The target is a YlxR domain-containing protein from an unclassified Arthrobacter.

Target sequence: MAAQDSSAHAELTLPNPAVRTCIGCRKATARDQLIRLVRSTNGTGETVALVDVQARMPGRGAWLHPGLECWRLAIKRRAIGRALPGVTNVHAVELFAEEGLPTQA

Starting nanobody, numbered sequentially along the chain: QVKLEESGGGLVQAGRSLRLSCAASEHTLDDYNMGWFRQAPGKERESVAVIFPGTDITSYADSVKGRFTISRDNAKKTLYLQMNSLKPEDTAVYYCAAFESPTPPYKSWGQGTQVTVSS

Structure prediction before any mutation:
């Protein structure tokens, strides 16, 4: 007597394109549809978040949809500091959002 | 520093189209975040559309999505806003802006061009 359930798994595990999670709304999105943030150091030695639009700066990135609501949500929930450990100043990110990004539903 | 000059505004009937242009001076547009903004009487300035350097990422305010298209011609150093299906609520002064990355504060603004949409 033997009953072995061997599940035949579909091999439909598709390779994902470069996908990142928006730290505002938490939806997975193709990286080329998101804006990158990086950790850096300003002229006074403070650890800051910067906007890396061309995604060419070195280091770990955090990613956001290019709409004001995702950026406001990330700031409100302190998601930038969680995604970029050590950042204590997000002023550059706040200005970029409030002065540049359109409102989206 | 980039100098920006808008043109193409005017009085137009609802349902019609306009194309705004923004001429940039000495630098390529590829070096800047570029956007169109508008300010209606009694309202705060709002971001209408933005295009990002080195990528094809664009973003639109929900109020104009599907009707407006931002584009650029780097050879002519010109940013465009094609505005279709215009509505009276699109009446505003429209501004072109360039945002230098990665260090704020950054802004270069044009003088604005008036768009008036009559019903």
């Amino acid at each position: 007597m033997a009953a072995q359930d061997s599940s035949a798994h579909a091999e439909l595990t598709l390779p994902n394109p470069a996908v990142r999670t928006c730290i505002g709304c938490r939806k997975a999105t193709a990286r080329d549809q998101l804006i990158r943030l990086v950790r850096s150091t300003n002229g006074t030695g403070e650890t800051v978040a910067l906007v890396d639009v061309q995604a060419r700066m070195p280091g770990r990135g955090a990613w956001l949809h290019p709409g004001l609501e995702c950026w406001r949500l990330a700031i409100k929930r302190r998601a930038i500091g969680r995604a970029l450990p050590g950042v204590t100043n997000v002023h550059a990110v706040e200005l970029f959002a409030e002065e540049g990004l359109p409102t989206q539903a | 520093q980039v100098k920006l000059e808008e043109s193409g505004g005017g009085l137009v009937q609802a349902g019609r189209s306009l194309r705004l242009s923004c001429a940039a001076s000495e630098h390529t547009l590829d070096d800047y975040n570029m956007g169109w903004f508008r300010q209606a009487p009694g309202k705060e300035r709002e971001s209408v559309a933005v295009i990002f350097p080195g990528t094809d990422i664009t973003s639109y305010a929900d109020s104009v999505k599907g009707r407006f298209t931002i584009s650029r011609d780097n050879a002519k150093k010109t940013l465009y806003l094609q505005m279709n299906s215009l509505k009276p609520e699109d009446t505003a002064v429209y501004y072109c802006a360039a945002f230098e990355s990665p260090t704020p504060p950054y802004k270069s603004w044009g003088q604005g061009t008036q768009v008036t949409v009559s019903s």

Every structure here, and every gain, loss or lack of change, is estimated by computation rather than measured.

## Round 1: G54K/I57W

The starting nanobody is the first template, the best design so far. In its CDR2 loop, Gly54 has no steady target contact, while Ile57 packs against target Asp32, Gln33, Ile35 and Pro66. What does G54K/I57W do?

Prediction: The variant is a much poorer predicted binder, with no reliable placement on the target. Both side chains grow, and either could be responsible.

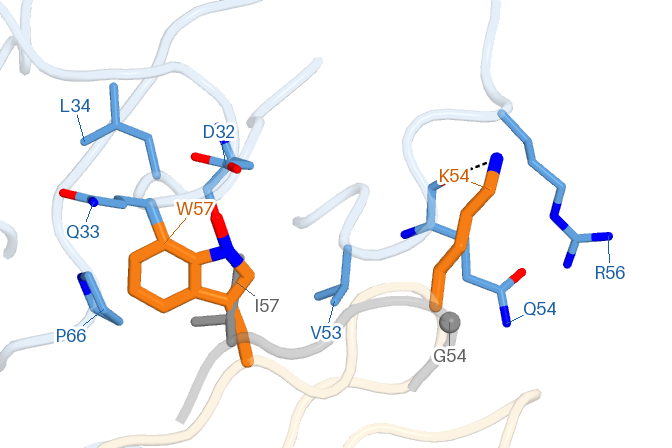
G54K/I57W with target Asp32, Gln54 and Pro66; in close-ups, old side chains are gray, new ones orange and target residues blue. In every panel, a dashed line is a polar contact in that particular model; a bond that most other predictions lack is treated as absent in the text.

## Round 2: I57Y

How does I57Y alone fare against the target patch that binder Ile57 touches?

Prediction: It gives a much poorer predicted binder with no dependable pose. The patch may need isoleucine's branched, nonpolar shape, which a flat ring cannot copy.

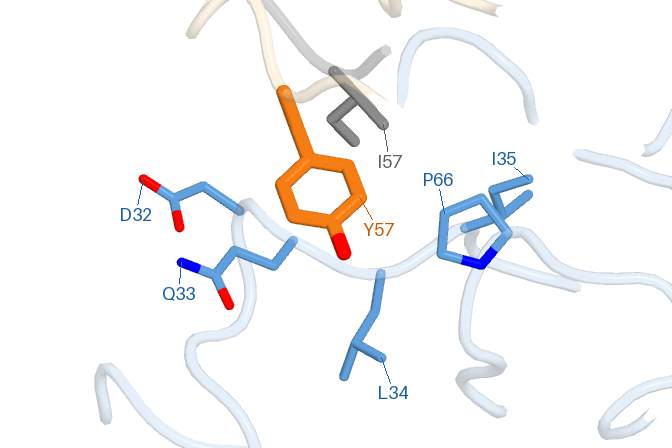
I57Y with target Asp32, Ile35 and Pro66.

## Round 3: S59H

Ser59 in CDR2 hydrogen-bonds to target Gln104 and the backbone of Pro66, and packs against target Pro66 and Pro102. Can histidine, another hydrogen-bonding residue, take over in S59H?

Prediction: S59H is a far poorer predicted binder, and its position is uncertain. Serine's small size and precisely placed hydroxyl probably both matter.

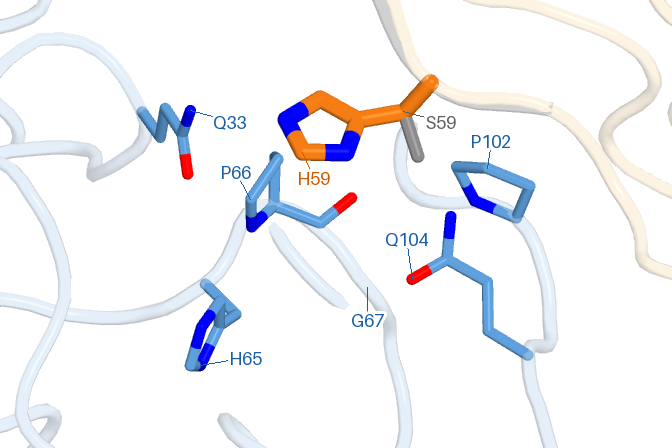
S59H on the template's pose, with target Pro66, Pro102 and Gln104.

## Round 4: F52E

Phe52 in CDR2 rests against target Ile35, Pro66 and Phe96. What follows when F52E puts a charge there?

Prediction: A much poorer predicted binder follows, with no trustworthy pose. Losing the ring likely leaves this hydrophobic cluster without its partner.

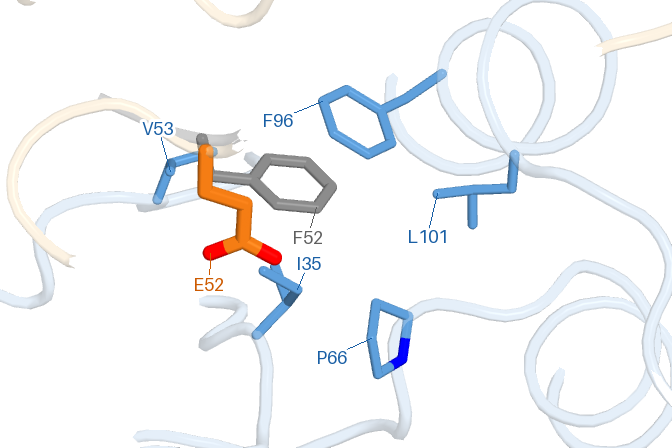
F52E on the template's pose, with target Ile35, Pro66 and Phe96.

## Round 5: D30E/K107L

Asp30 in CDR1 only grazes target Gln54, while Lys107 in CDR3 packs against target Glu99 and forms a salt bridge with it. How does D30E/K107L compare?

Prediction: The pair makes a far poorer predicted binder that finds no convincing pose. Leucine cannot form the salt bridge, a plausible cause, though neither mutation is tested alone.

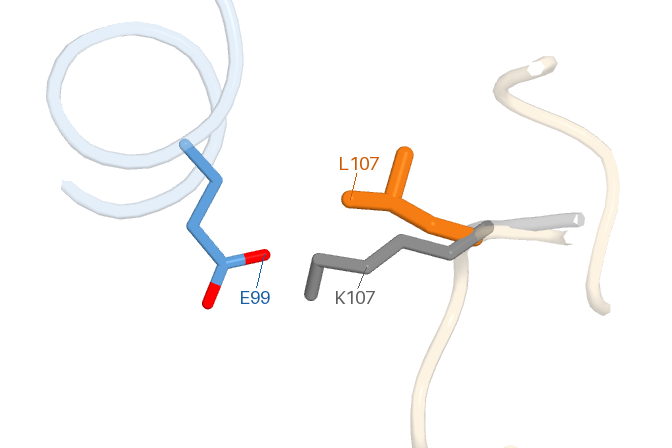
K107L on the template's pose, with target Glu99.

## Round 6: I57F/S59Y/P104I

Binder Ile57 and Ser59 both touch target Pro66, whereas Pro104 in CDR3 has no steady contact. What comes of the larger side chains in I57F/S59Y/P104I?

Prediction: This is a much poorer predicted binder, without a reliable pose. Positions 57 and 59 have each resisted a ring already, but the blame cannot be divided here.

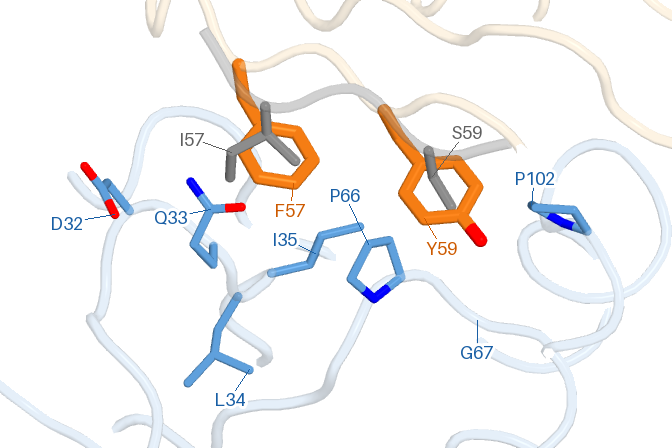
I57F and S59Y with target Ile35, Pro66 and Pro102.

## Round 7: F52R/S59T/F99W

Binder Phe52 covers the hydrophobic cluster, Ser59 makes its hydrogen bonds, and Phe99 in CDR3 lies against target Gly100. What is the effect of F52R/S59T/F99W?

Prediction: The result is a far poorer predicted binder with an unresolved pose. Losing Phe52 might suffice, so the milder threonine and tryptophan swaps cannot be judged individually.

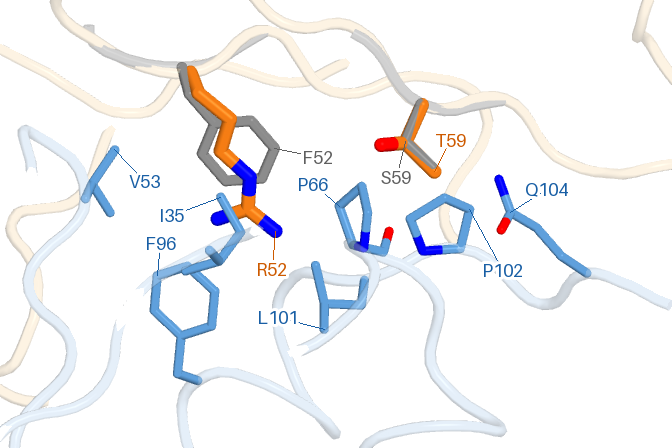
F52R and S59T on the template's pose, with target Pro66, Phe96 and Gln104.

## Round 8: G54E

Binder Gly54 makes no steady contact with the target. Is it free to change, as in G54E?

Prediction: G54E is a much poorer predicted binder, with no credible placement. Contacts do not explain this. Since the variant with lysine here also lost, the loop may need glycine's flexibility or small size.

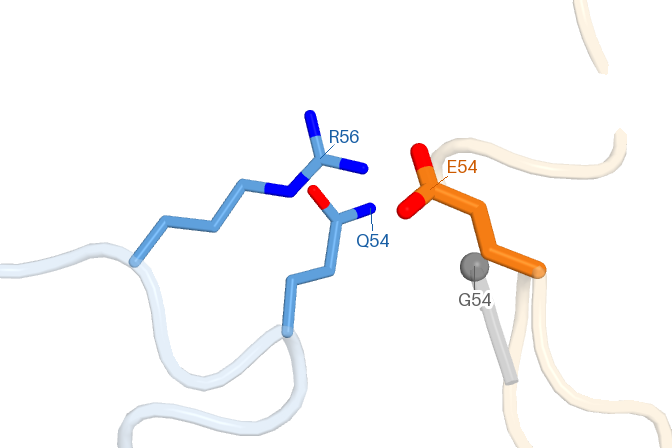
G54E on the template's pose, with target Gln54 and Arg56.

## Round 9: S59R/P102V

Binder Ser59 bonds to target Pro66 and Gln104, and the binder's own Pro102, in CDR3, brushes target Leu50. Where does S59R/P102V lead?

Prediction: It leads to a far poorer predicted binder whose pose is unreliable. Arginine may not fit serine's niche, although the valine could contribute.

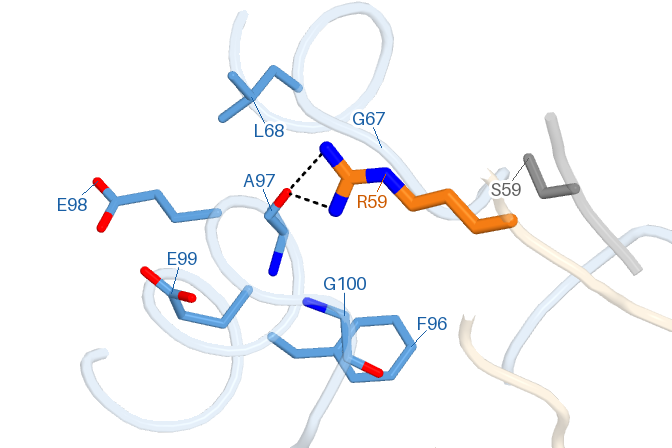
S59R with target Gly67, Phe96 and Glu99.

## Round 10: S59Y

S59Y alone keeps a hydroxyl at the binder position that meets target Pro66, Pro102 and Gln104. Is that enough?

Prediction: Tyrosine yields a much poorer predicted binder with no settled pose. Its hydroxyl sits far from the backbone, probably too far to reproduce serine's bonds.

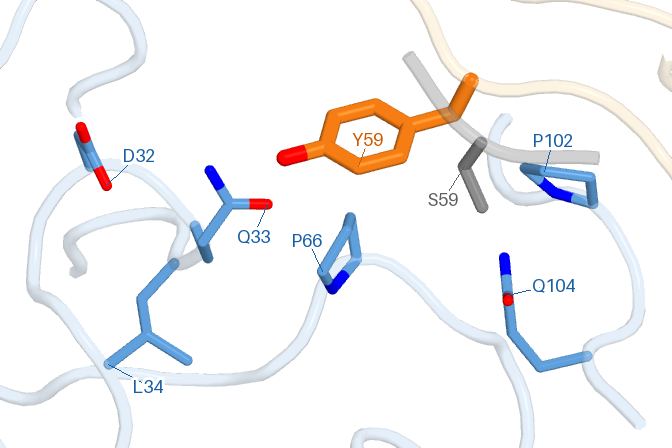
S59Y with target Pro66, Pro102 and Gln104.

## Round 11: I57N

Binder Ile57 touches polar Asp32 and Gln33 on the target as well as nonpolar Ile35 and Pro66. Does the polar swap I57N suit this mixed surface?

Prediction: I57N is a far poorer predicted binder, lacking a dependable pose. Together with the aromatic variants, this suggests that both shape and hydrophobicity count.

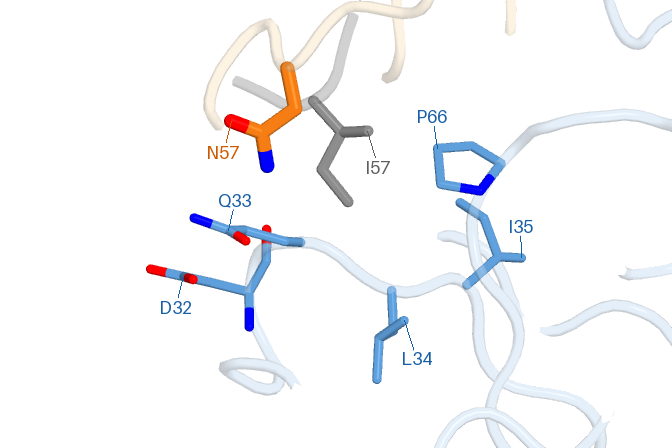
I57N on the template's pose, with target Asp32, Gln33 and Ile35.

## Round 12: N33L/P102I

Asn33 in CDR1 packs against target Phe96, and binder Pro102 skims target Leu50. What do the hydrophobic side chains of N33L/P102I bring?

Prediction: The variant is about as good a predicted binder as the template, which stays. Leu33 touches target Val53 and Phe96, while Ile102 only grazes target Leu50, Val51 and Met57. Binder Pro104 gains target Leu95, but binder Phe37 loses target Glu99, so the small shifts may cancel.

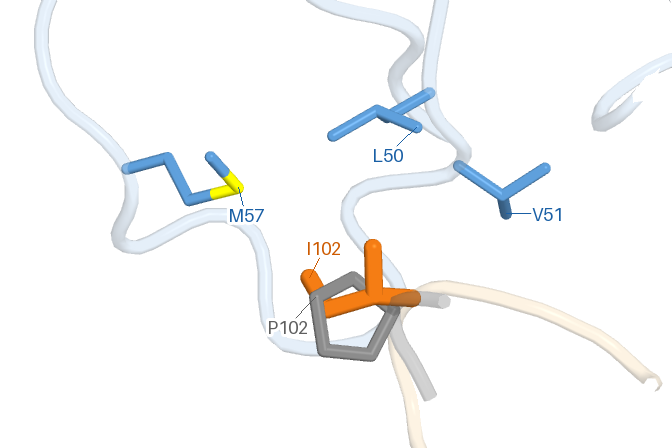
P102I with target Leu50, Val51 and Met57.

## Round 13: P53S

Pro53 in CDR2 packs against target Val53. What happens when P53S opens its rigid ring?

Prediction: P53S is a better predicted binder and becomes the template. Ser53 keeps the packing and adds a hydrogen bond to the backbone of target Val53, while binder Ile57 gains target Leu34. Proline cannot donate a hydrogen bond, so the new bond is a likely source of the gain.

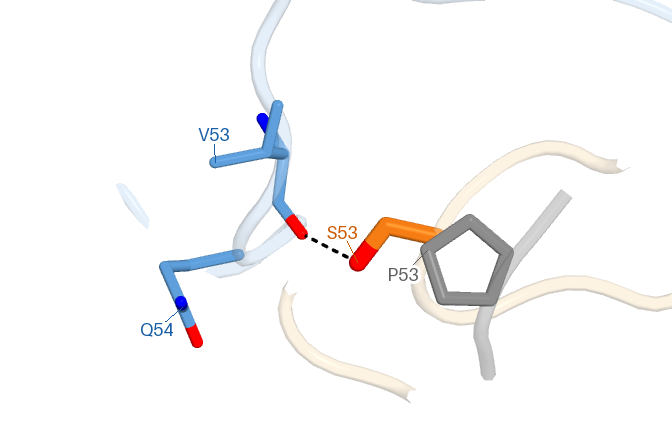
P53S with target Val53 and Gln54.

## Round 14: F52A/P102V/Y106F

In this template, binder Phe52 touches target Ile35, Pro66, Phe96 and Leu101. In CDR3, Pro102 meets target Leu50 and Tyr106 meets target Leu95. How does F52A/P102V/Y106F fare?

Prediction: It is a much poorer predicted binder that cannot be placed reliably. Losing the Phe52 ring is the leading suspect, as in round 4, though the other mutations may share the blame.

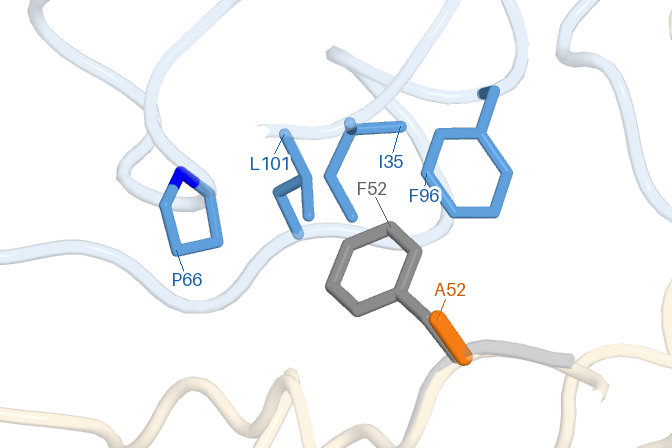
F52A on the template's pose, with target Ile35, Phe96 and Leu101.

## Round 15: D56S/S101T

Neither Asp56 in CDR2 nor Ser101 in CDR3 has a steady target contact. Does D56S/S101T make a difference?

Prediction: A better predicted binder emerges, and both mutations join the template. Ser56 still has no steady contact, but Thr101 packs against target Phe96, plausibly through its added methyl group. Binder Ser53 now hydrogen-bonds to target Gln54, and binder Lys107 gains packing and a backbone hydrogen bond with target Glu99. Meanwhile binder Asn33 loses target Phe96, and Ile57 loses target Gln33 and Leu34. Neither mutation can be credited alone.

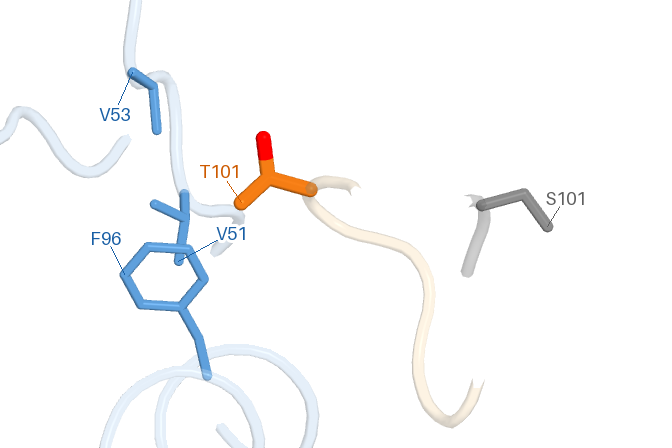
S101T with target Val51, Val53 and Phe96, the old binder laid onto the new pose.

## Round 16: S53K/I57Q

Binder Ser53 hydrogen-bonds to target Gln54, and Ile57 packs against target Asp32 and Ile35. What do the longer polar side chains of S53K/I57Q do?

Prediction: They make a far poorer predicted binder with no clear pose. Glutamine may repeat asparagine's problem at position 57, and lysine may disturb the neighboring hydrogen bond.

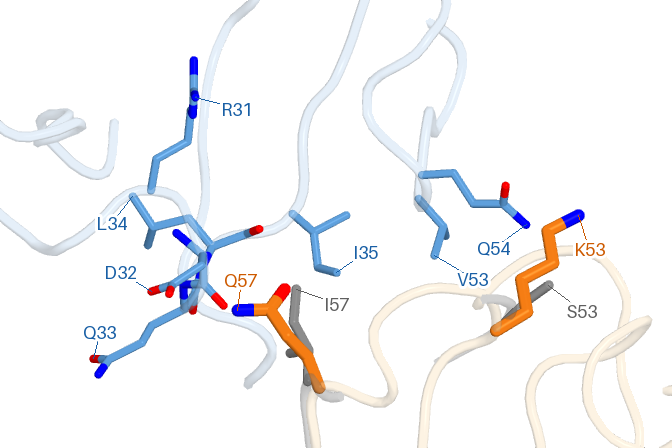
S53K/I57Q on the template's pose, with target Asp32, Ile35 and Gln54.

## Round 17: P105R

Pro105 in CDR3 lightly touches target Leu95 and Glu99. What does P105R achieve by placing a positive charge near that glutamate?

Prediction: The variant is neither a better nor a poorer predicted binder, and the template stays. Arg105 makes no steady contact, so a nearby opposite charge appears insufficient on its own.

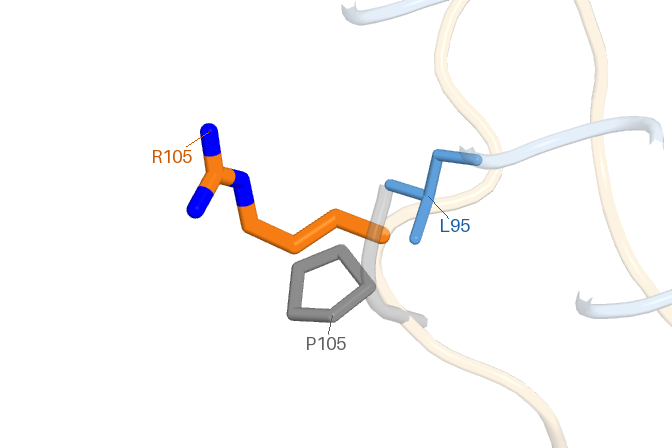
P105R with target Leu95.

## Round 18: E100D/P105R/Y106D

Binder Pro105 still grazes target Leu95 and Glu99, while Glu100 and Tyr106, also in CDR3, have no steady contact in this template. How does the combination E100D/P105R/Y106D fare?

Prediction: It is a much better predicted binder and becomes the template. Arg105 now forms salt bridges with target Glu98 and Glu99 and packs against the latter. Binder Pro104 gains target Phe96 and Glu99, and binder Val50 gains target Pro102. Binder Phe37 and Ser47 lose target Gly100, and Ile57 loses target Ile35.

Neither aspartate steadily touches the target. Because P105R alone changed little, one or both probably help indirectly, perhaps by reshaping the loop so that the arginine reaches the glutamates.

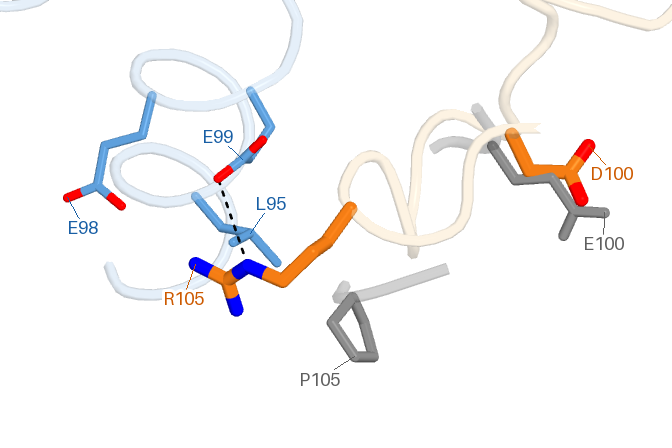
P105R and E100D with target Leu95, Glu98 and Glu99.

## The final design

The best design overall carries P53S/D56S/E100D/S101T/P105R/Y106D. It is a much better predicted binder than the start, and its interface is modelled with confidence.

Final sequence: QVKLEESGGGLVQAGRSLRLSCAASEHTLDDYNMGWFRQAPGKERESVAVIFSGTSITSYADSVKGRFTISRDNAKKTLYLQMNSLKPEDTAVYYCAAFDTPTPRDKSWGQGTQVTVSS

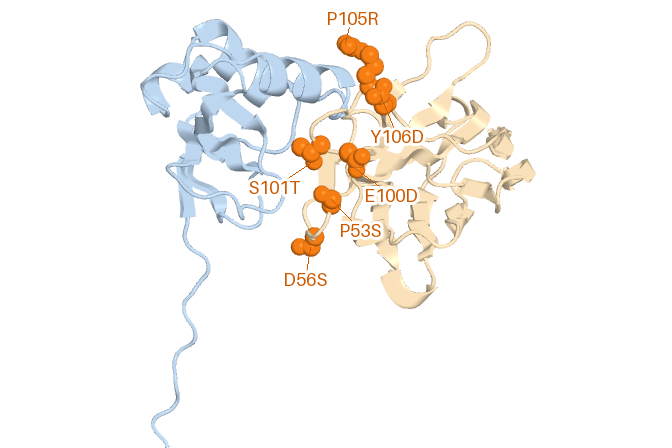
The final complex, with the target pale blue, the binder pale orange and side chains that differ from the start as orange spheres.

## What the target wants

In CDR2, the predictions favor an aromatic Phe52 against target Ile35, Pro66, Phe96 and Leu101, a branched, nonpolar Ile57 beside target Asp32, Gln33 and Pro66, and a small Ser59 bonding to target Gln104 and the Pro66 backbone. They also favor glycine at binder position 54 and serine over proline at 53, although Ser53 has no steady contact in the final model. In the framework, Asp62 holds the target's tail, from Thr103 to Ala105.

In CDR3, they favor Phe99, Thr101 and Pro104 packed around target Phe96, with positive Arg105 and Lys107 facing the acidic helix at target Glu98 and Glu99. The arginine is favored in the company of binder Asp100 and Asp106.

They argue against removing the ring at binder position 52, adding a charged side chain at 54, using aromatic or polar residues at 57, enlarging 59 and, less certainly, removing the charge at 107.